# Reading an antibody interface with a TusA family protein

The target is a sulfurtransferase TusA family protein, or one domain of it, from Endobacter medicaginis. The site is mostly helical, with neighboring strands and loops, and the binder is an antibody Fv.

Target sequence: MQRMDPLLDLTAERCPMTFVRVRLALDSLPAPATLHVRLRDPQAVGNVTRSATALGCTVSAAAPRDDGDAVLTIRKPISSRQTG

Starting design: VH: EVKLHQSGAELVNPGASVKISCKAPGYTVAELLLEWVKQRPGHGLEWIGEIYPLFNVINYNEKFKDKATFTADTSSNTAYMQLSSLTSDDSAVYYCAKEAFKYWGQGTTVTVSS VL: DIELTQSPSSMYASLGERVTITCKASQDIMKLLNWFQQKPGKSPKTLIYHTSKLKDGVPSRFSGSGSGQDYSLIISSLEFEDMGIYYCLQLFDLPLTFGGGTKLELK

Target residues at the site include Phe19, Arg23 and much of Pro42 to Leu55 in helices, and Ala61, Ala70 and Leu72 in strands. Binder residues are marked HC (heavy chain) or LC (light chain), and unmarked residues are the target's. Numbering is sequential along each chain.

All structures and effects on binding here are computational predictions, not measurements. Each variant makes one substitution in the template, the best design so far.

## HC Tyr52Leu

HC Tyr52, in CDR-H2, rests against the target's Val45 and Thr49. Is leucine predicted to help, hurt or make no difference?

It hurts. Leucine only grazes those residues, probably because it lacks the reach and broad face of the ring.

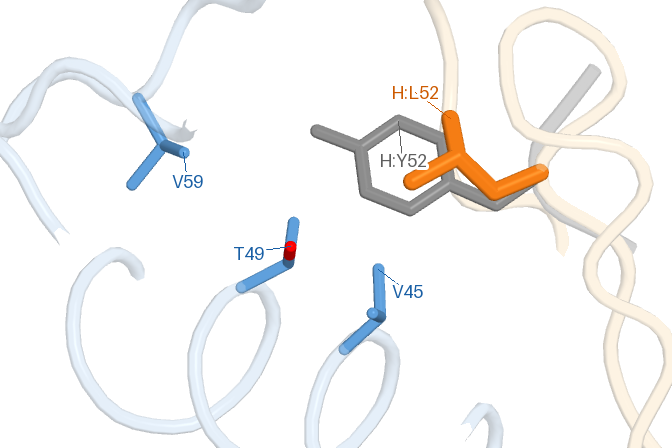
HC Tyr52Leu near Val45, Thr49 and Val59, with the old side chain gray, the new one orange and target residues blue. Only one of the repeated predictions is pictured each time, with dashes for its possible hydrogen bonds; the text goes by what most predictions agree on, which may be fewer bonds.

## HC Leu33Met

HC Leu33, in CDR-H1, sits against Gly46, Thr49 and Arg50. Where does a methionine variant stand relative to the template in predicted binding?

Far behind. Methionine touches the same residues, while elsewhere HC Phe55 gains Val71 and LC Asp93 loses Pro16. These contacts hardly explain so large a drop, though leucine's compact, branched shape may fit better.

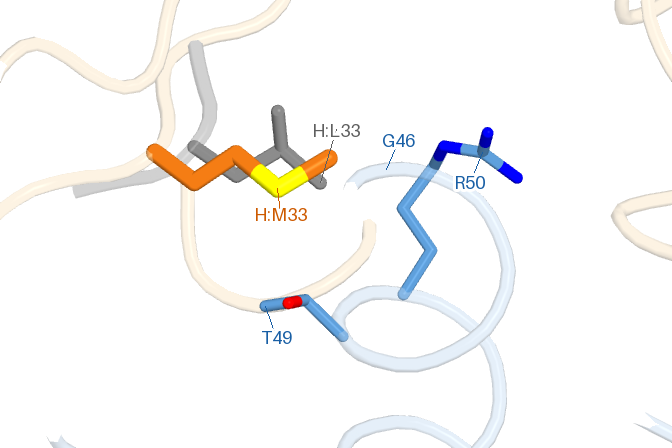
HC Leu33Met with target Gly46, Thr49 and Arg50.

## LC Leu94Glu

LC Leu94, in CDR-L3, contacts Gln43. What does glutamate do to predicted affinity?

It leaves it about the same, so the template stays. Glutamate forms a salt bridge with Arg50, and the LC Met30 backbone gains a hydrogen bond to Arg23. Losing the Gln43 contact and stripping water from a charged group may offset these gains.

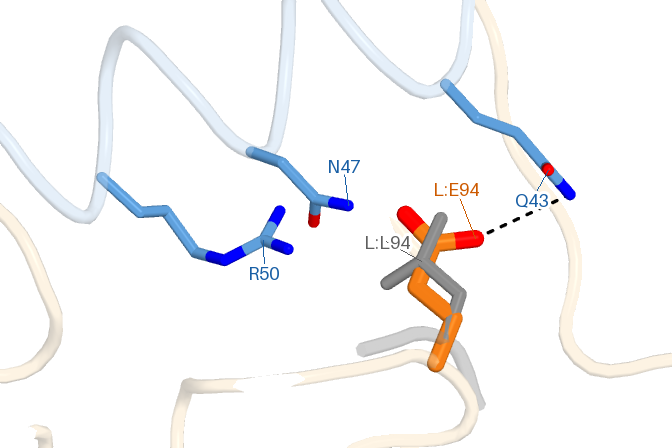
LC Leu94Glu with target Gln43, Asn47 and Arg50.

## HC Asn59Tyr

HC Asn59, in CDR-H2, hydrogen-bonds to the Pro42 backbone and touches Gln43. Is modelled binding worse or better with tyrosine?

Worse. Tyrosine finds no lasting contact with the target, and CDR-L3 loses its links to Asn47 and Pro16. The long ring probably cannot place a hydrogen-bond donor where the short amide does.

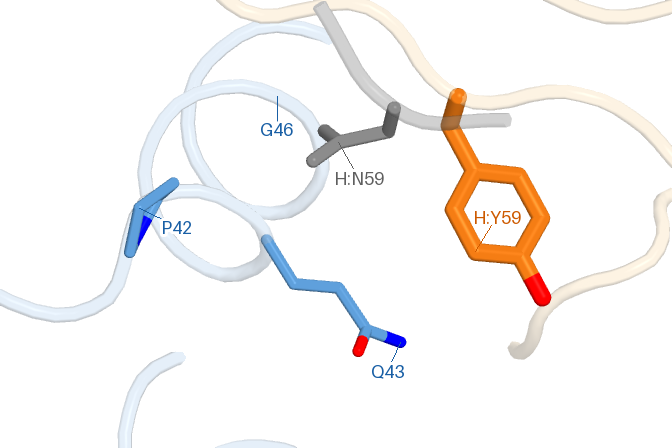
HC Asn59Tyr with target Pro42, Gln43 and Gly46.

## HC Leu33Tyr

Tyrosine replaces HC Leu33 against Gly46, Thr49 and Arg50. Should this help predicted binding, hurt it or be neutral?

It hurts. Tyrosine keeps those neighbors and hydrogen-bonds to the Gly46 backbone, but the pose shifts. The salt bridge from HC Glu35 to Arg50 breaks, and HC Asn59 trades its Pro42 hydrogen bond for one to Gln43. The ring seems to fit only by displacing useful interactions.

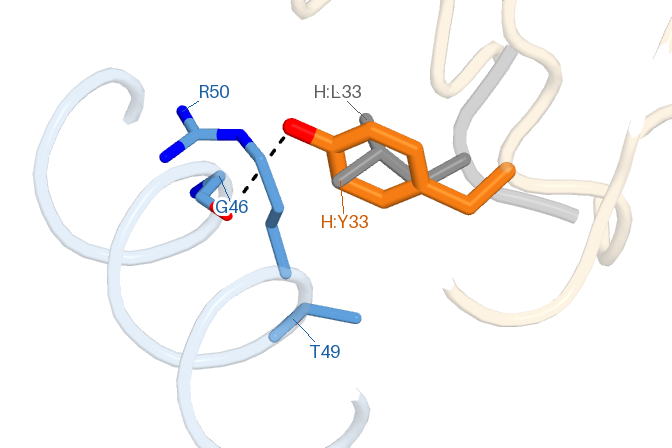
HC Leu33Tyr with target Gly46, Thr49 and Arg50.

## HC Tyr52Arg

Arginine takes the place of HC Tyr52, whose ring covers Val45 and Thr49. Is this variant predicted to be ahead of the template, behind it or level?

Far behind. Arginine touches and hydrogen-bonds to Thr49 but loses Val45. Like leucine, it probably covers the patch less well than tyrosine, and it also brings charge to a largely nonpolar surface.

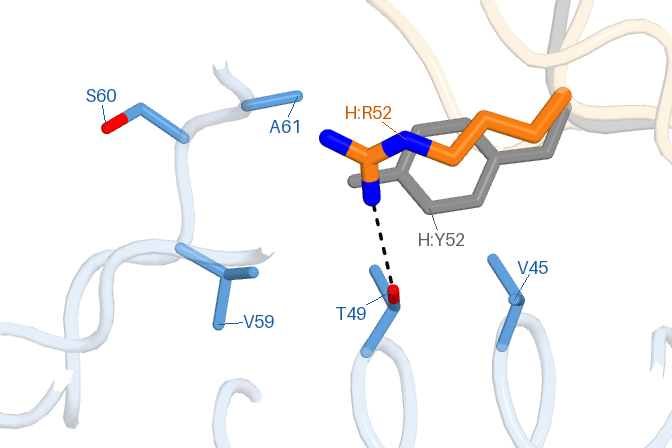
HC Tyr52Arg with target Val45, Thr49, Val59, Ser60 and Ala61.

## HC Glu50Arg

HC Glu50, in CDR-H2, makes a salt bridge with the target's Arg50. What happens to computed affinity when it becomes arginine?

It falls sharply, and the complex cannot be placed with confidence. The likely cause is that attraction to the target's arginine becomes repulsion, compounded by a longer side chain.

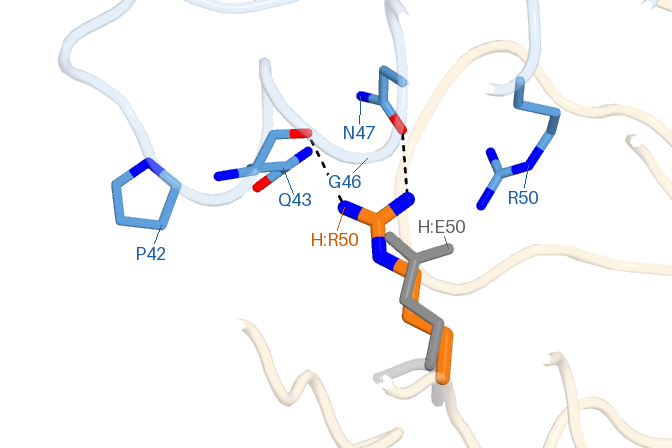
HC Glu50Arg with target Pro42, Gln43, Gly46, Asn47 and Arg50.

## HC Ala100Ile

HC Ala100, in CDR-H3, lies against Arg50. Does isoleucine make predicted binding worse or better?

Worse. Isoleucine reaches Thr53 as well as Arg50, but the pose moves. CDR-H2 picks up Ala63 and Pro64, while HC Glu35 loses its salt bridge and HC Leu33 leaves Gly46. There appears to be little room for extra bulk here.

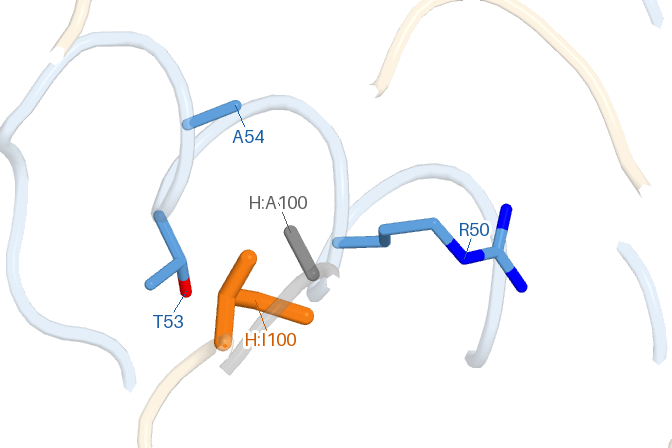
HC Ala100Ile with target Arg50, Thr53 and Ala54.

## HC Asn59His

Histidine replaces HC Asn59, which touches Gln43 and bonds to the Pro42 backbone. How would you rate the predicted effect: helpful, harmful or neutral?

Harmful. Histidine keeps Gln43 but loses the hydrogen bond, and CDR-L3 again lets go of Asn47 and Pro16, although new contacts appear at Pro64 and Gly56. Both rings tried here forfeit the Pro42 bond, suggesting that asparagine's geometry matters.

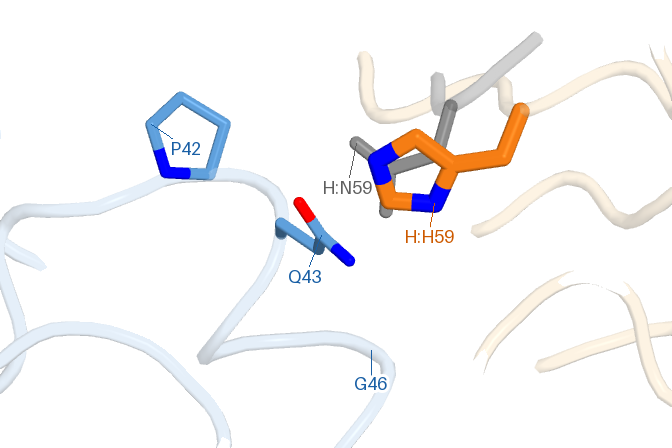
HC Asn59His with target Pro42, Gln43 and Gly46.

## LC Leu94Lys

LC Leu94, the neighbor of Gln43, becomes lysine. Where does this variant fall against the template in modelled binding?

Far behind. Lysine keeps Gln43 and hydrogen-bonds to its backbone, but puts a positive charge close to Arg50. Since glutamate is tolerated here, repulsion is the likely problem.

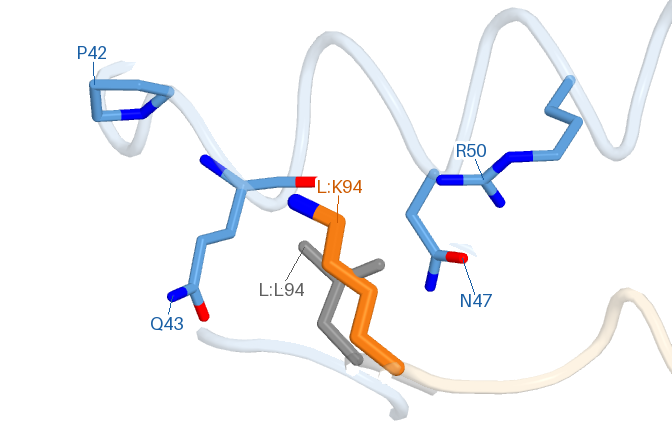
LC Leu94Lys with target Pro42, Gln43, Asn47 and Arg50.

## HC Glu35Arg

HC Glu35, in CDR-H1, also forms a salt bridge with Arg50. What is arginine expected to do to affinity?

Lower it greatly. No reliable binding arrangement emerges. As at HC position 50, reversing the charge probably spoils the acidic pocket that receives the target's arginine.

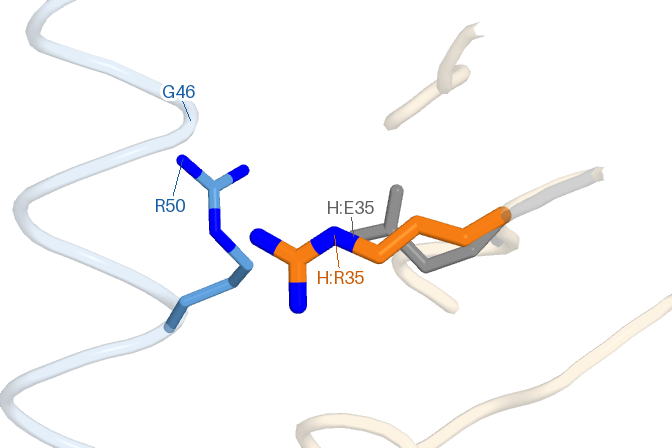
HC Glu35Arg laid onto the template's pose, with target Gly46 and Arg50.

## LC His50Tyr

LC His50, in CDR-L2, leans on Ala54 and Leu55. Is predicted binding worse or better with tyrosine?

Better, and this variant becomes the template. Tyrosine keeps both contacts and adds a hydrogen bond to Arg23. Its longer reach probably lets it pick up a polar partner while the ring still covers the nonpolar patch.

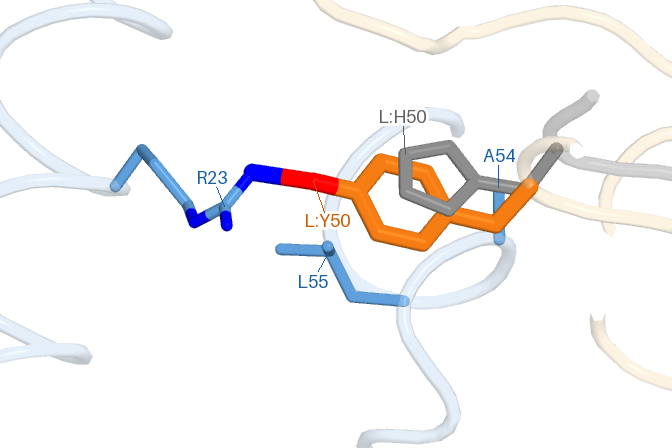
LC His50Tyr with target Arg23, Ala54 and Leu55.

## HC Glu35Tyr

In the template that now carries LC Tyr50, tyrosine replaces HC Glu35, a salt-bridge partner of Arg50. Is that predicted to help, hurt or be neutral?

It hurts. The ring lies against Arg50, and the LC Leu91 backbone gains a hydrogen bond to that arginine, while LC Phe92 loses its bond to Asn47. Neutral contacts apparently cannot replace the charge pair, consistent with a preference for an acid here.

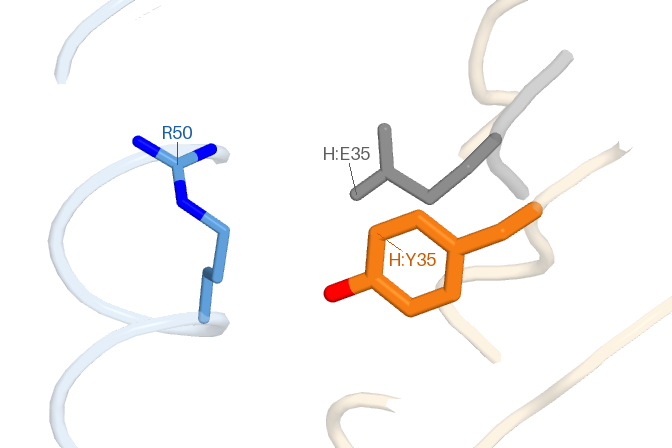
HC Glu35Tyr with target Arg50.

## LC Phe92Ser

LC Phe92, in CDR-L3, covers Pro16 and Phe19, and its backbone hydrogen-bonds to Asn47. How does a serine variant compare with the template in predicted binding?

It falls behind. Serine merely brushes Asn47, and LC Asp93 also loses Pro16. A small polar side chain probably leaves this hydrophobic patch uncovered.

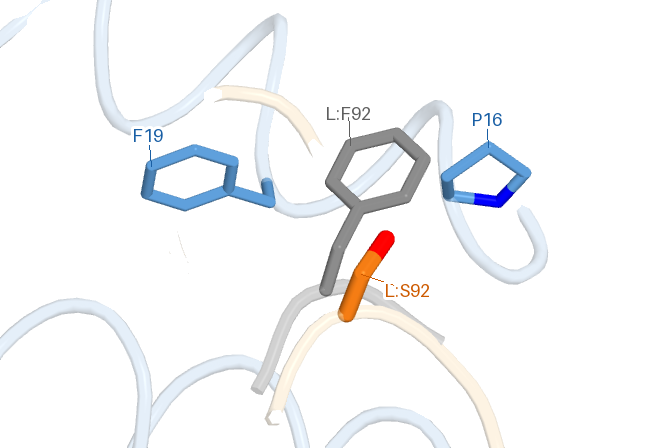
LC Phe92Ser with target Pro16 and Phe19.

## HC Phe55Ile

HC Phe55, in CDR-H2, contacts Val45 and the strand residues Ala61, Ala70 and Leu72. What does isoleucine do to computed affinity?

It raises it, and this variant becomes the template, retaining LC Tyr50. Isoleucine touches only Ala61, and HC Tyr52 loses Val45, so the contacts do not explain the gain. A smaller side chain might let the loop settle more comfortably, but that is conjecture.

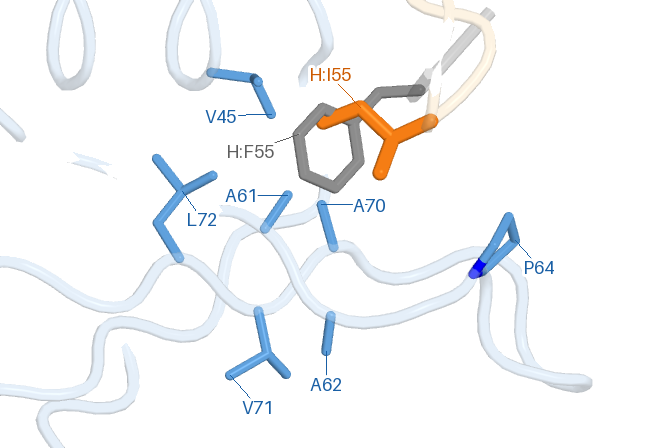
HC Phe55Ile with target Val45, Ala61, Ala62, Pro64, Ala70, Val71 and Leu72.

## LC Lys53Trp

LC Lys53, in CDR-L2, hydrogen-bonds to the Leu55 backbone in the current template. Is modelled binding worse or better with tryptophan?

Neither: it is about the same, and lysine stays. Tryptophan rests on Leu55 instead of bonding to it, plausibly exchanging one modest interaction for another.

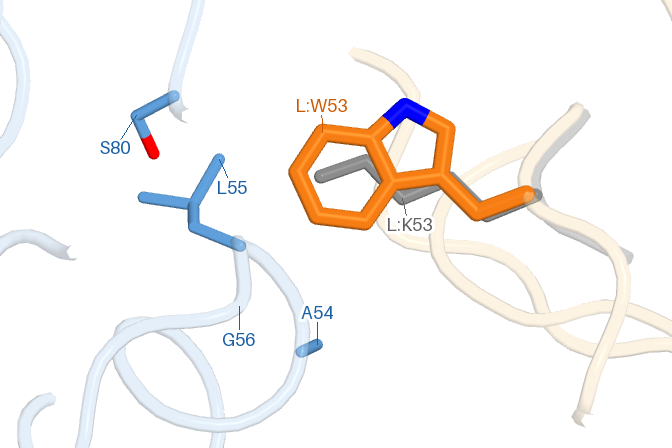
LC Lys53Trp with target Ala54, Leu55, Gly56 and Ser80.

## HC Leu33Phe

Phenylalanine replaces HC Leu33 beside Gly46, Thr49 and Arg50. Does the prediction say it helps, hurts or changes nothing?

It hurts badly. The ring keeps Gly46 and Thr49 but exchanges Arg50 for Val45. HC Tyr52 loses Thr49 and HC Leu54 loses Ala61, although LC Asp93 gains a hydrogen bond to Asn47. Taken with methionine and tyrosine, this suggests a space suited to leucine's particular shape.

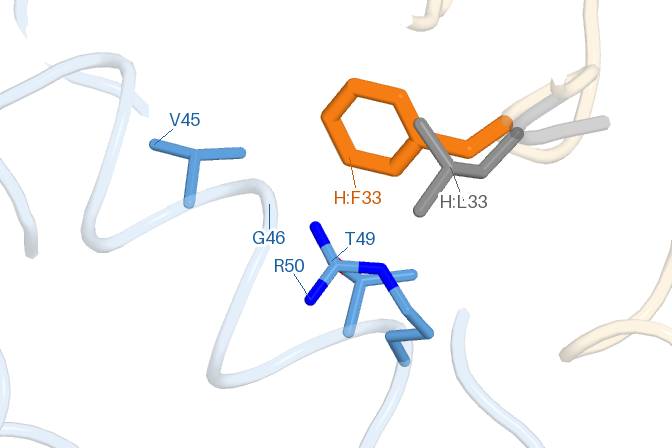
HC Leu33Phe with target Val45, Gly46, Thr49 and Arg50.

## The resulting design

The best design carries LC His50Tyr and HC Phe55Ile. It is predicted to bind far better than the starting design, and its interface is modelled with confidence.

Final design: VH: EVKLHQSGAELVNPGASVKISCKAPGYTVAELLLEWVKQRPGHGLEWIGEIYPLINVINYNEKFKDKATFTADTSSNTAYMQLSSLTSDDSAVYYCAKEAFKYWGQGTTVTVSS VL: DIELTQSPSSMYASLGERVTITCKASQDIMKLLNWFQQKPGKSPKTLIYYTSKLKDGVPSRFSGSGSGQDYSLIISSLEFEDMGIYYCLQLFDLPLTFGGGTKLELK

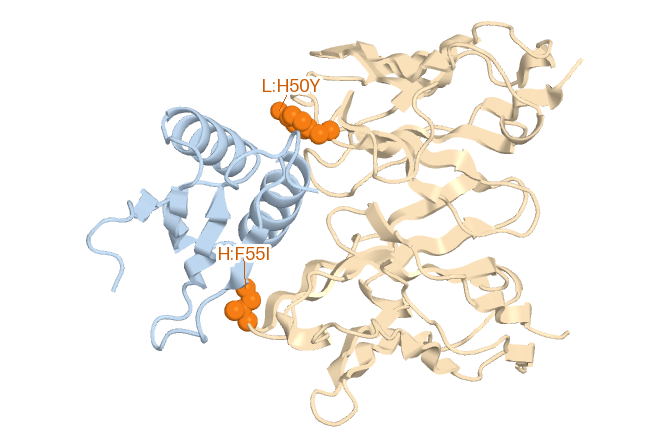
The whole final complex, with the target pale blue, the binder pale orange and side chains that differ from the start as orange spheres.

## What this target wants from a binder

The predictions center on the target's Arg50. They favor acids at HC 35 and HC 50 to pair with it, leucine at HC 33 alongside it, and a small residue such as alanine at HC 100. LC 94 accepts leucine or glutamate.

Around that center, they favor tyrosine at HC 52 over Thr49, asparagine at HC 59 for the Pro42 backbone, and a large hydrophobic side chain at LC 92 over Pro16 and Phe19. Tyrosine at LC 50 covers Ala54 and Leu55 while reaching Arg23. Isoleucine is preferred to phenylalanine at HC 55, beside Ala61, and LC 53 accepts lysine or tryptophan.

The predictions argue against positive charge near Arg50 or at HC 52, longer or bulkier residues at HC 33 and HC 100, and rings at HC 59. They favor preserving the fit around Arg50 over adding contacts that disturb it.